A site made mostly of loops, with scattered charges and a short helical stretch at one edge, asks a binder to satisfy exposed polar groups while also covering aromatic and aliphatic surface. Here the site belongs to a Core-2/I-branching beta-1,6-N-acetylglucosaminyltransferase family protein from Mesangiospermae, and the binder is a nanobody. However plausible they look, all structures and binding effects below are computed, not measured.

Target: MFLTRGPLPLLPLWERFFKGHGKYFSIYVHTDPGYVLNVSSGSPFYGSVLLLDAERRLLANALLEFSNERFILLSESCIPVYNFKTVYNYLVHSGHGFVEAYDDPSRYGRGRYNRRMLPYIWVRQWRKGSQWFEMQRALAAYVVSDTKYHKLFKKYCTPACYPDEHFLPTFINMFHGSMNSNRTVTWVDWSLGGPHPATYSAVNITEGLIQSIRMNQTLCSYNSGVTPICHLFARKFDASALQPLLNLTSRVMEF

Starting nanobody: QGQLVESGGGLVQPGGSLRLSCADAGSTSQIYAMAWYRQAPGKERELVARILSGGVILYADFVKGRFTISRDNAKSTLYLQMNSLKPEDTAMYYCARGNQQRRGAPLYWGQGTRVTVSA

Predicted structure:
């Protein structure tokens, strides 16, 4: 599932990633109203654009295809850092969703909690996490079938509340915590200390960059154990990064 | 966390080189993002380069291969090798430490070291 403003500047990279795996995936793209994605009929992106809003509608449409087992949210600035086979096996063999969820006591976490959510959501249940999630079918079905907590967020998580950072972490932590790993598989660089993540341009694309994202110094939870593979995707890469990334696919990402 | 202490600034001619150092007086086991920023008189502070705990590097576009960031984890020291210096590189240079994973987390700043590039 791709959440975009319109263009997919890294489209040739993703087309290479998907090449030869056509029976193992479905693609859903959300863009701004009126944007037309220009792709050939041979592209796995052909006919994939949805005209309707947001993560919940993407997820609901993806659930209509019963063969879909794992659901990943990506942006136009995301890249895969492993090949399709590695990503597929990692996700389909996981017993857990990958929705980041943590208690943030600051104004950017608990400070966004609205007391009018009582008695349904208490401040101790309030969670924050990355917008970029991945989840199994059972968890996705619980998320889209919920009307009560979705309506509650729509009414009281406004205007500066960021429901894309609070709804899934909060809902899943309250009702389905055993189904979730509490981590994202999408790497994002927040080290610049601002409201925006770092964006990588052509000049910064090296084998060392991609290998550092792939191989972390820390271990992450995976099923009943741990893995050194914490991230399958990375964000944020601009359009200039396309050609350097294409030059690395066979050597580093192995696609 | 310990204090960040910059050194290695000074006066240099155009085309010259300097090596800046930033000592983190804290624990050597501490894993954070480290960065160099600069501020010219009357201008906003801007990123020069940043390195993550895993070795991932980001350079500002104006660097254009002239500067190299590195860190020595054993010495808890951040470096900036500056080559082919230009008058427009004249600024106060700051070391910073940041959280890699938290949106909006504050940076911790050093005191700065002055770099002057003039004939």
């Amino acid at each position: 599932m791709f959440l975009t403003r319109g263009p997919l500047p890294l489209l040739p990279l993703w087309e290479r990633f998907f090449k030869g795996h056509g029976k193992y995936f479905s693609i859903y793209v959300h863009t701004d109203p009126g944007y037309v994605l220009n792709v050939s009929s041979g592209s796995p992106f052909y006919g994939s654009v949805l005209l309707l809003d947001a993560e919940r509608r993407l997820l609901a449409n993806a659930l209509l295809e019963f063969s879909n087992e794992r659901f990943i949210l990506l942006s136009e600035s995301c890249i895969p850092v492993y090949n399709f086979k590695t990503v597929y096996n990692y996700l389909v063999h996981s017993g857990h969703g990958f929705v980041e969820a943590y208690d943030d006591p600051s104004r950017y976490g608990r400070g966004r909690y609205n007391r009018r959510m009582l008695p349904y959501i208490w401040v101790r249940q309030w969670r924050k996490g990355s917008q970029w999630f991945e989840m199994q079918r059972a968890l996705a079905a619980y998320v889209v079938s919920d009307t009560k907590y979705h309506k509650l967020f729509k009414k009281y998580c406004t205007p500066a509340c960021y429901p894309d950072e609070h709804f899934l972490p909060t809902f899943i932590n309250m009702f389905h915590g055993s189904m979730n790993s509490n981590r994202t598989v999408t790497w994002v660089d927040w080290s610049l200390g601002g409201p925006h993540p770092a964006t990588y341009s052509a000049v910064n694309i090296t084998e060392g960059l991609i290998q550092s994202i792939r191989m972390n110094q820390t271990l992450c939870s995976y099923n009943s154990g741990v893995t050194p593979i914490c991230h399958l995707f990375a964000r944020k890469f601009d359009a200039s990064a396309l050609q350097p990334l294409l030059n690395l696919t066979s050597r580093v990402m192995e696609f | 966390q310990g204090q960040l202490v910059e050194s290695g600034g000074g006066l240099v001619q155009p085309g010259g080189s300097l090596r800046l150092s930033c000592a983190d007086a804290g624990s050597t086991s501490q894993i954070y993002a480290m960065a160099w920023y600069r501020q010219a008189p009357g201008k906003e502070r801007e990123l020069v380069a940043r390195i993550l705990s895993g070795g991932v590097i980001l350079y500002a576009d104006f660097v254009k291969g002239r500067f190299t960031i590195s860190r020595d984890n054993a010495k808890s020291t951040l470096y900036l090798q500056m080559n082919s210096l230009k008058p427009e590189d004249t600024a106060m240079y700051y070391c910073a430490r940041g959280n890699q994973q938290r949106r909006g987390a504050p940076l911790y700043w050093g005191q700065g070291t002055r770099v002057t590039v003039s004939a």

Numbering is sequential along each chain, with no antibody scheme applied. Initially, CDR2 lies against target W187, D189, Y200 and the helix around L209, while CDR3 follows the target's W190 to P195 loop. Each variant is built on, and compared with, the best design so far: the incumbent.

With L58Y in CDR2 and L107Y in CDR3, predicted affinity is lower. In the incumbent, L58 rests on target Y200 and N204, and L107 on target L192 and G193. The variant cannot be placed reliably, so its contacts are unknown and neither swap can be singled out.

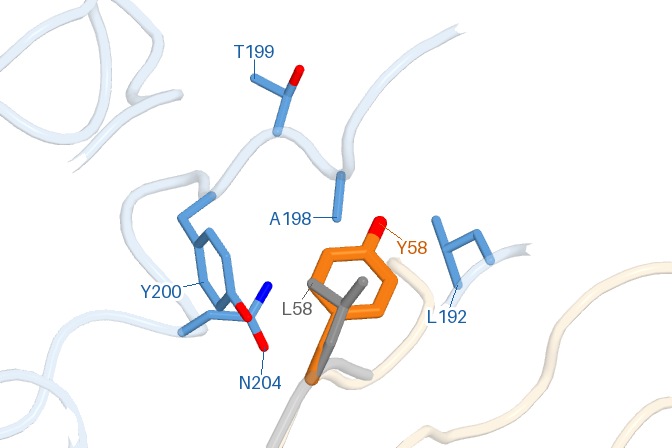
L58Y overlaid on the earlier pose near target Y200 and N204, with the old side chain gray, the new one orange and target residues blue. Here and below, any dashes link polar atoms that lie close in one sampled model; some don't hold up in repeat predictions, and the text doesn't count them.

Pairing L58F with R102F in CDR3 gives a far poorer predicted binder, with no dependable pose. Beforehand, R102 only grazes target Y102 and W190. A ring may fit badly at position 58, but both aromatic swaps there come with a second change.

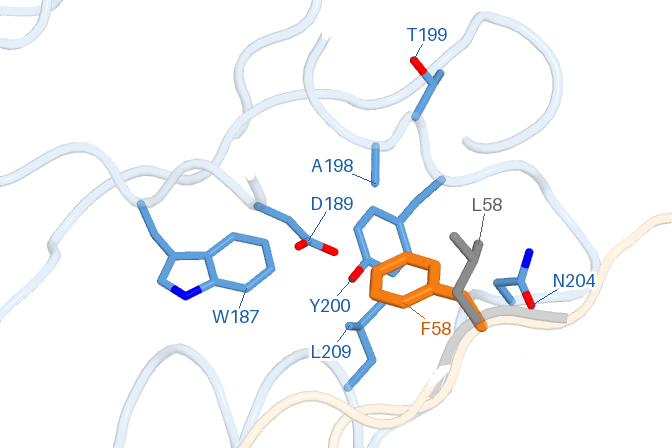
L58F overlaid on the earlier pose near target Y200, N204 and L209.

L107W alone is predicted to be harmful. The bulky indole may not fit where leucine meets target L192 and G193, although the modelled complex is too uncertain to confirm this.

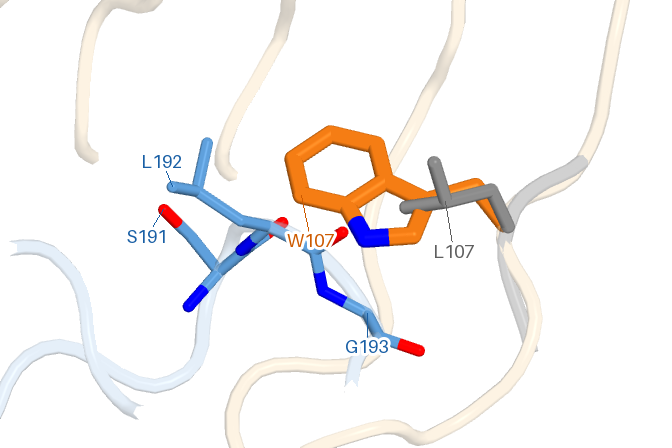
L107W overlaid on the earlier pose beside target S191, L192 and G193.

When G54N in CDR2 joins G104M in CDR3, predicted affinity increases. G54 hardly reaches target S212, whereas N54 lies against it and forms a hydrogen bond. M104 keeps glycine's backbone hydrogen bond to target G194 and adds packing against target Y108, G194 and P195; binder R103 also settles against that proline. Both new side chains plausibly fill vacant space, one polar and one largely nonpolar, but their contributions cannot be separated. Both are carried forward.

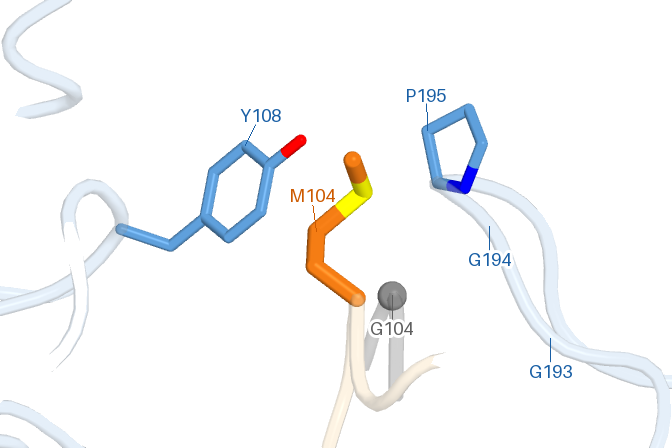
G104M beside target Y108, G194 and P195.

N54S makes predicted affinity much lower. Serine may be too short to reproduce the amide's hydrogen bond to target S212. No trustworthy pose emerges, however, and that one contact does not readily explain so large a drop.

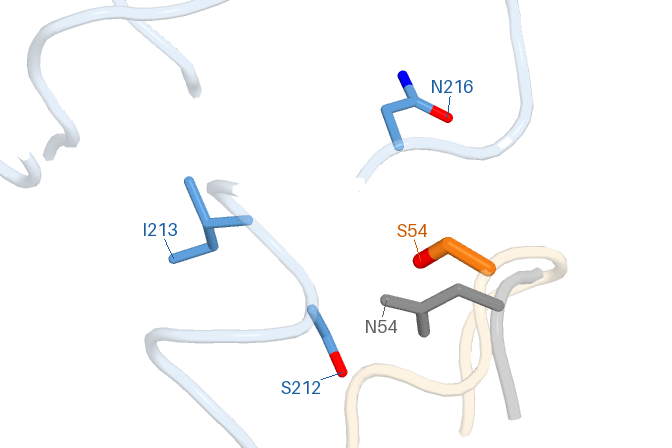
N54S near target S212, I213 and N216.

With V56Y in CDR2, the modelled interface improves. Valine touches only target L209 in the incumbent, while tyrosine spreads across target G208, L209 and S212 and hydrogen-bonds to T206. A helical glycine leaves a shallow surface that probably suits a flat ring. Among smaller shifts, binder L52 gains contact with target W187, and binder L107 loses target G193. Y56 joins the incumbent.

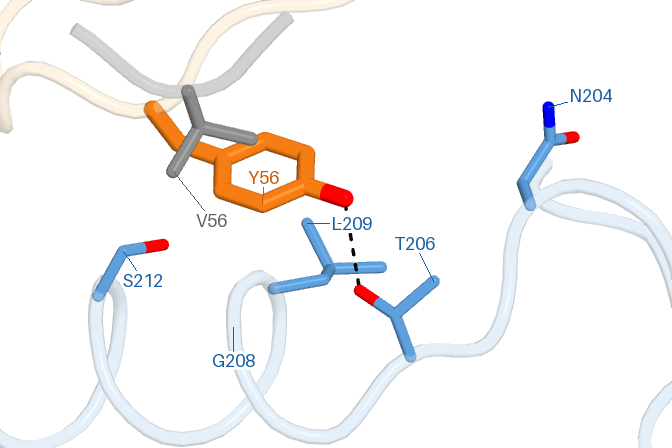
V56Y beside target T206, G208, L209 and S212.

The CDR3 swap N99H is predicted to be helpful and is kept. Both side chains merely brush target W190 and S191, so direct contacts do not explain the gain. The loop may adjust, since binder L107 regains target G193 while binder Q100 stops packing against target D189.

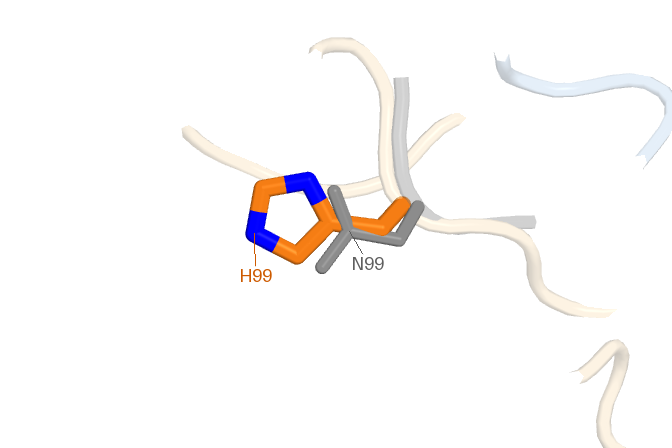
N99H, with no target residue close enough to be drawn.

Combining N54V and L58D decreases predicted affinity. Valine still touches target S212 but cannot make asparagine's two hydrogen bonds to it. Aspartate gives up leucine's packing against target Y200 and finds no steady partner, and binder Y56 loses target T206 and S212. Either mismatch in polarity could be responsible.

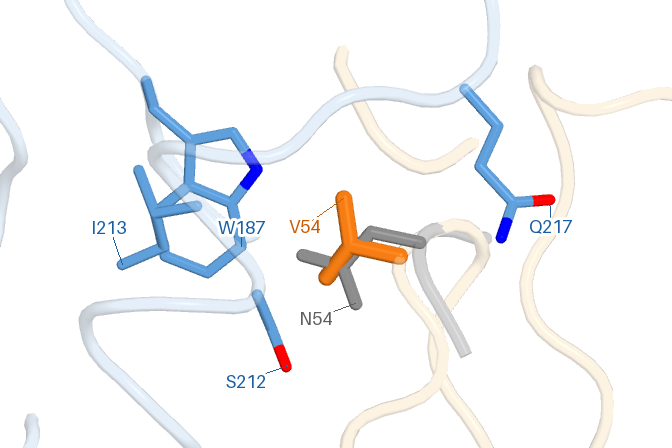
N54V near target W187, S212 and I213.

After R102T, the modelled interface deteriorates sharply. Arginine now leans on target Y102 in the incumbent, whereas threonine only skims that ring and its neighbours. Binder R103 also loses its hydrogen bond to the backbone of target P195, though it picks up target Y162. The long side chain at 102 may therefore help position the loop.

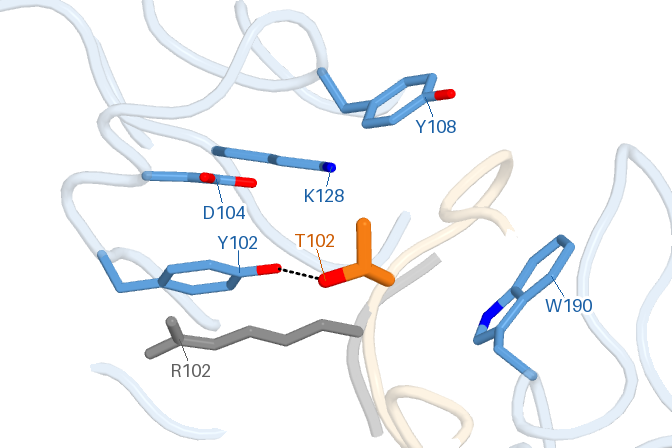
R102T among target Y102, D104, K128 and W190.

G98Y, in CDR3, yields a poorer predicted binder. Glycine scarcely meets target S191, while tyrosine covers S191, L192 and G193, and binder Q101 gains contacts from target T186 to V188. However, binder R103 loses its salt bridge to target E165 and its hydrogen bond to P195, and binder M104 leaves target Y108. The new contacts seem to be worth less than those they displace.

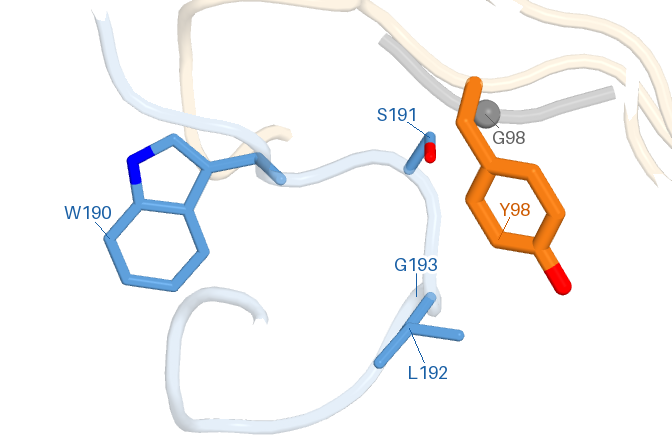
G98Y beside target W190, S191, L192 and G193.

Y56F is predicted to be harmless, with no gain, so tyrosine stays. Phenylalanine retains packing against target G208 and L209 but lacks the S212 contact and the hydrogen bond to T206. This suggests that the ring matters more than its hydroxyl.

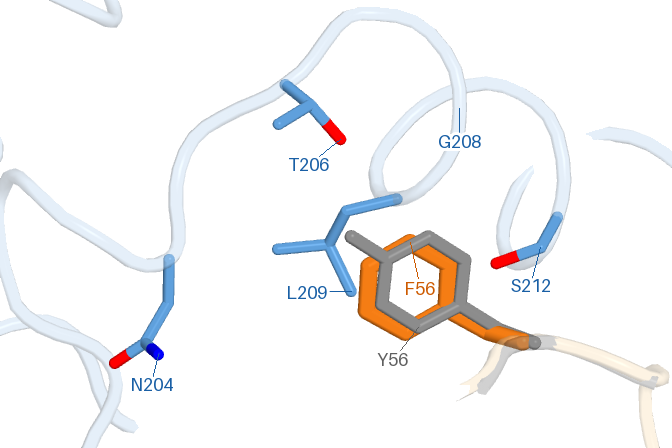
Y56F beside target T206, G208, L209 and S212.

Q30T in CDR1 together with L107Y leaves predicted affinity about the same, and neither is kept. Position 30 stays at the fringe of target T218, and Y107 holds target L192 but not G193. Tyrosine thus seems tolerable here, which points tentatively to L58Y in the first variant, although the background has since changed.

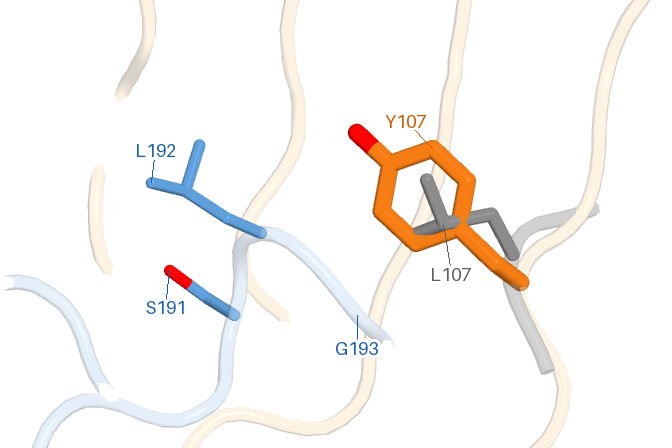
L107Y beside target S191, L192 and G193.

With M104L, the modelled interface is about as good as before, and methionine remains. Leucine covers the same target residues, Y108, G194 and P195, and preserves the backbone hydrogen bond. The patch appears to accept nonpolar bulk without needing sulfur.

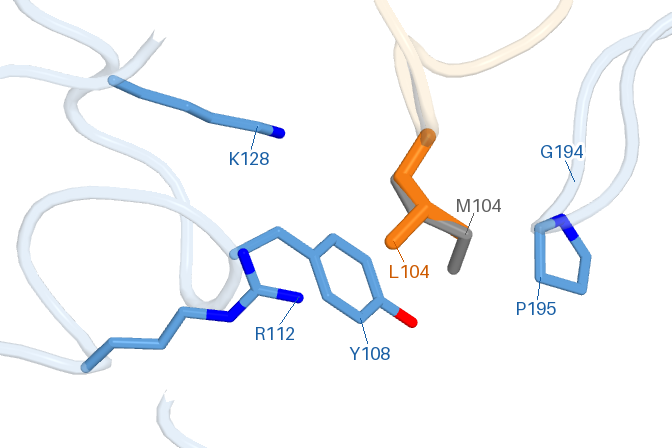
M104L beside target Y108, G194 and P195.

For Y56L, predicted affinity is lower. Leucine reaches target L209 and S212 but misses G208 and T206. Hydrogen bonds from binder N54 to target S212 and from binder Q100 to target D189 also disappear. Since phenylalanine is tolerated, the likely deficit is the ring's broad face.

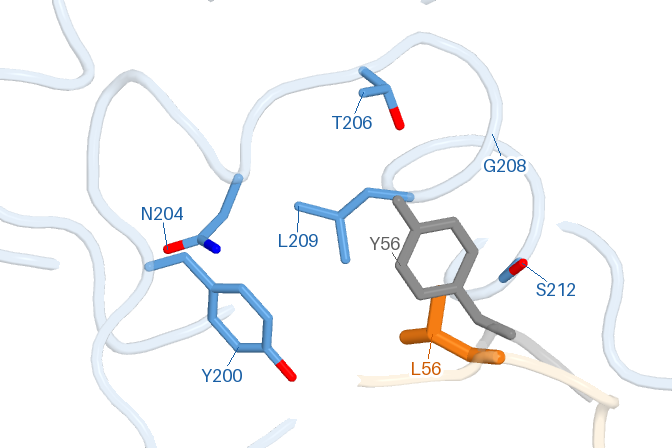
Y56L beside target T206, G208, L209 and S212.

R103G is predicted to be very harmful. Arginine forms a salt bridge with target E165, lies against W190 and P195, and hydrogen-bonds to the P195 backbone, while its own backbone bonds to target K128. Glycine makes only a backbone hydrogen bond with target W190, and the nanobody adopts a different pose, as might follow from losing an anchor.

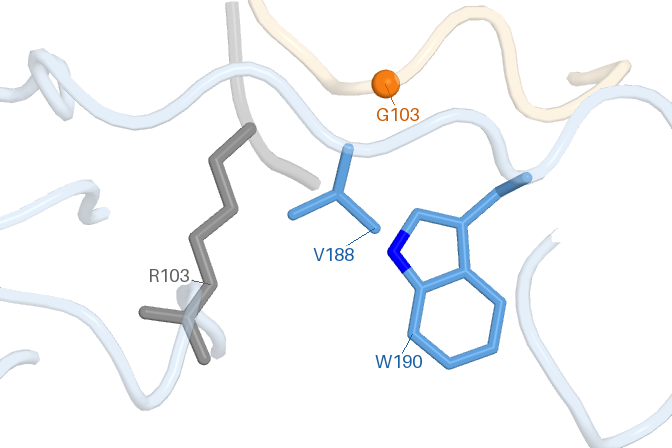
R103G near target V188 and W190, with the old binder overlaid on the new pose.

Swapping in Q30S and M104F gives a comparable predicted binder, and the incumbent stands. Serine hydrogen-bonds to target T218, which glutamine only grazes. Phenylalanine keeps methionine's contacts and extends to target R112 and Y162. These extra contacts bring no evident net benefit.

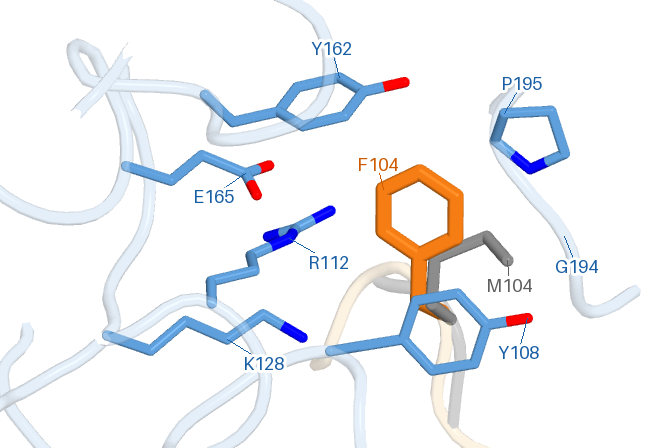
M104F among target Y108, R112, Y162 and P195.

With L52W in CDR2 and R103P, predicted affinity decreases steeply, and no reliable pose remains. Proline cannot supply arginine's salt bridge to target E165 and constrains the backbone, while tryptophan may crowd the place where leucine meets target W187. Given R103G, losing arginine could suffice, so the effect of L52W is unresolved.

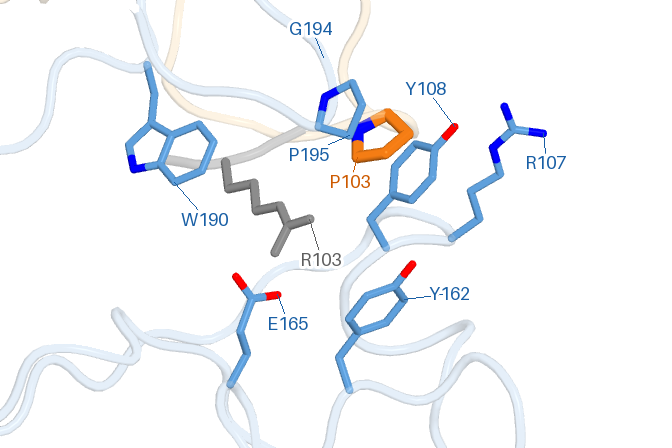
R103P overlaid on the earlier pose near target E165, W190 and P195.

The best design overall carries G54N, V56Y, N99H and G104M. Its predicted affinity is far higher than that of the start, and its interface is modelled with confidence.

Final nanobody: QGQLVESGGGLVQPGGSLRLSCADAGSTSQIYAMAWYRQAPGKERELVARILSNGYILYADFVKGRFTISRDNAKSTLYLQMNSLKPEDTAMYYCARGHQQRRMAPLYWGQGTRVTVSA

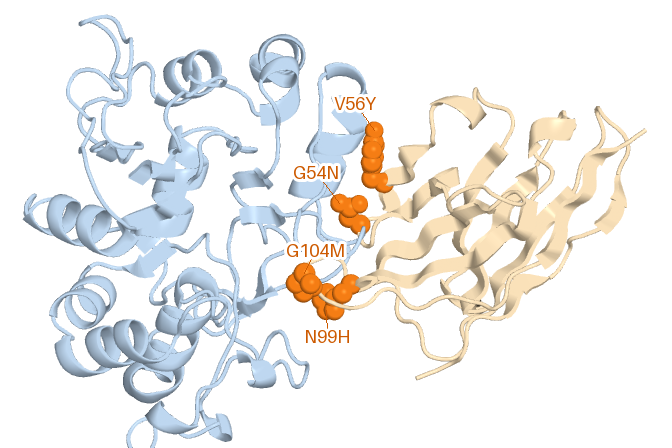
The final complex, with the target pale blue, the binder pale orange and side chains that differ from the start as orange spheres.

In CDR3, the predictions favor R103, whose charge and long side chain serve target E165, W190 and P195 together, with R102 beside it against target Y102. Position 104 takes a sizeable nonpolar residue over target Y108 and P195, with methionine, leucine and phenylalanine faring similarly. Histidine is preferred to asparagine at 99 for unclear reasons, and leucine, or apparently tyrosine, at 107 covers target L192.

In CDR2, they favor an aromatic ring at 56 against the target helix, asparagine at 54 for target S212, and leucine at 58 on target Y200, although 58 is never varied alone. Binder R50 pairs with target D189 and binder L52 rests on target W187, but neither is tested in isolation. The swaps to avoid are those that shorten R102, R103 or N54, remove the ring at 56, or place tyrosine at 98 or tryptophan at 107. Added contacts are not expected to help if they pull R103 away from its partners.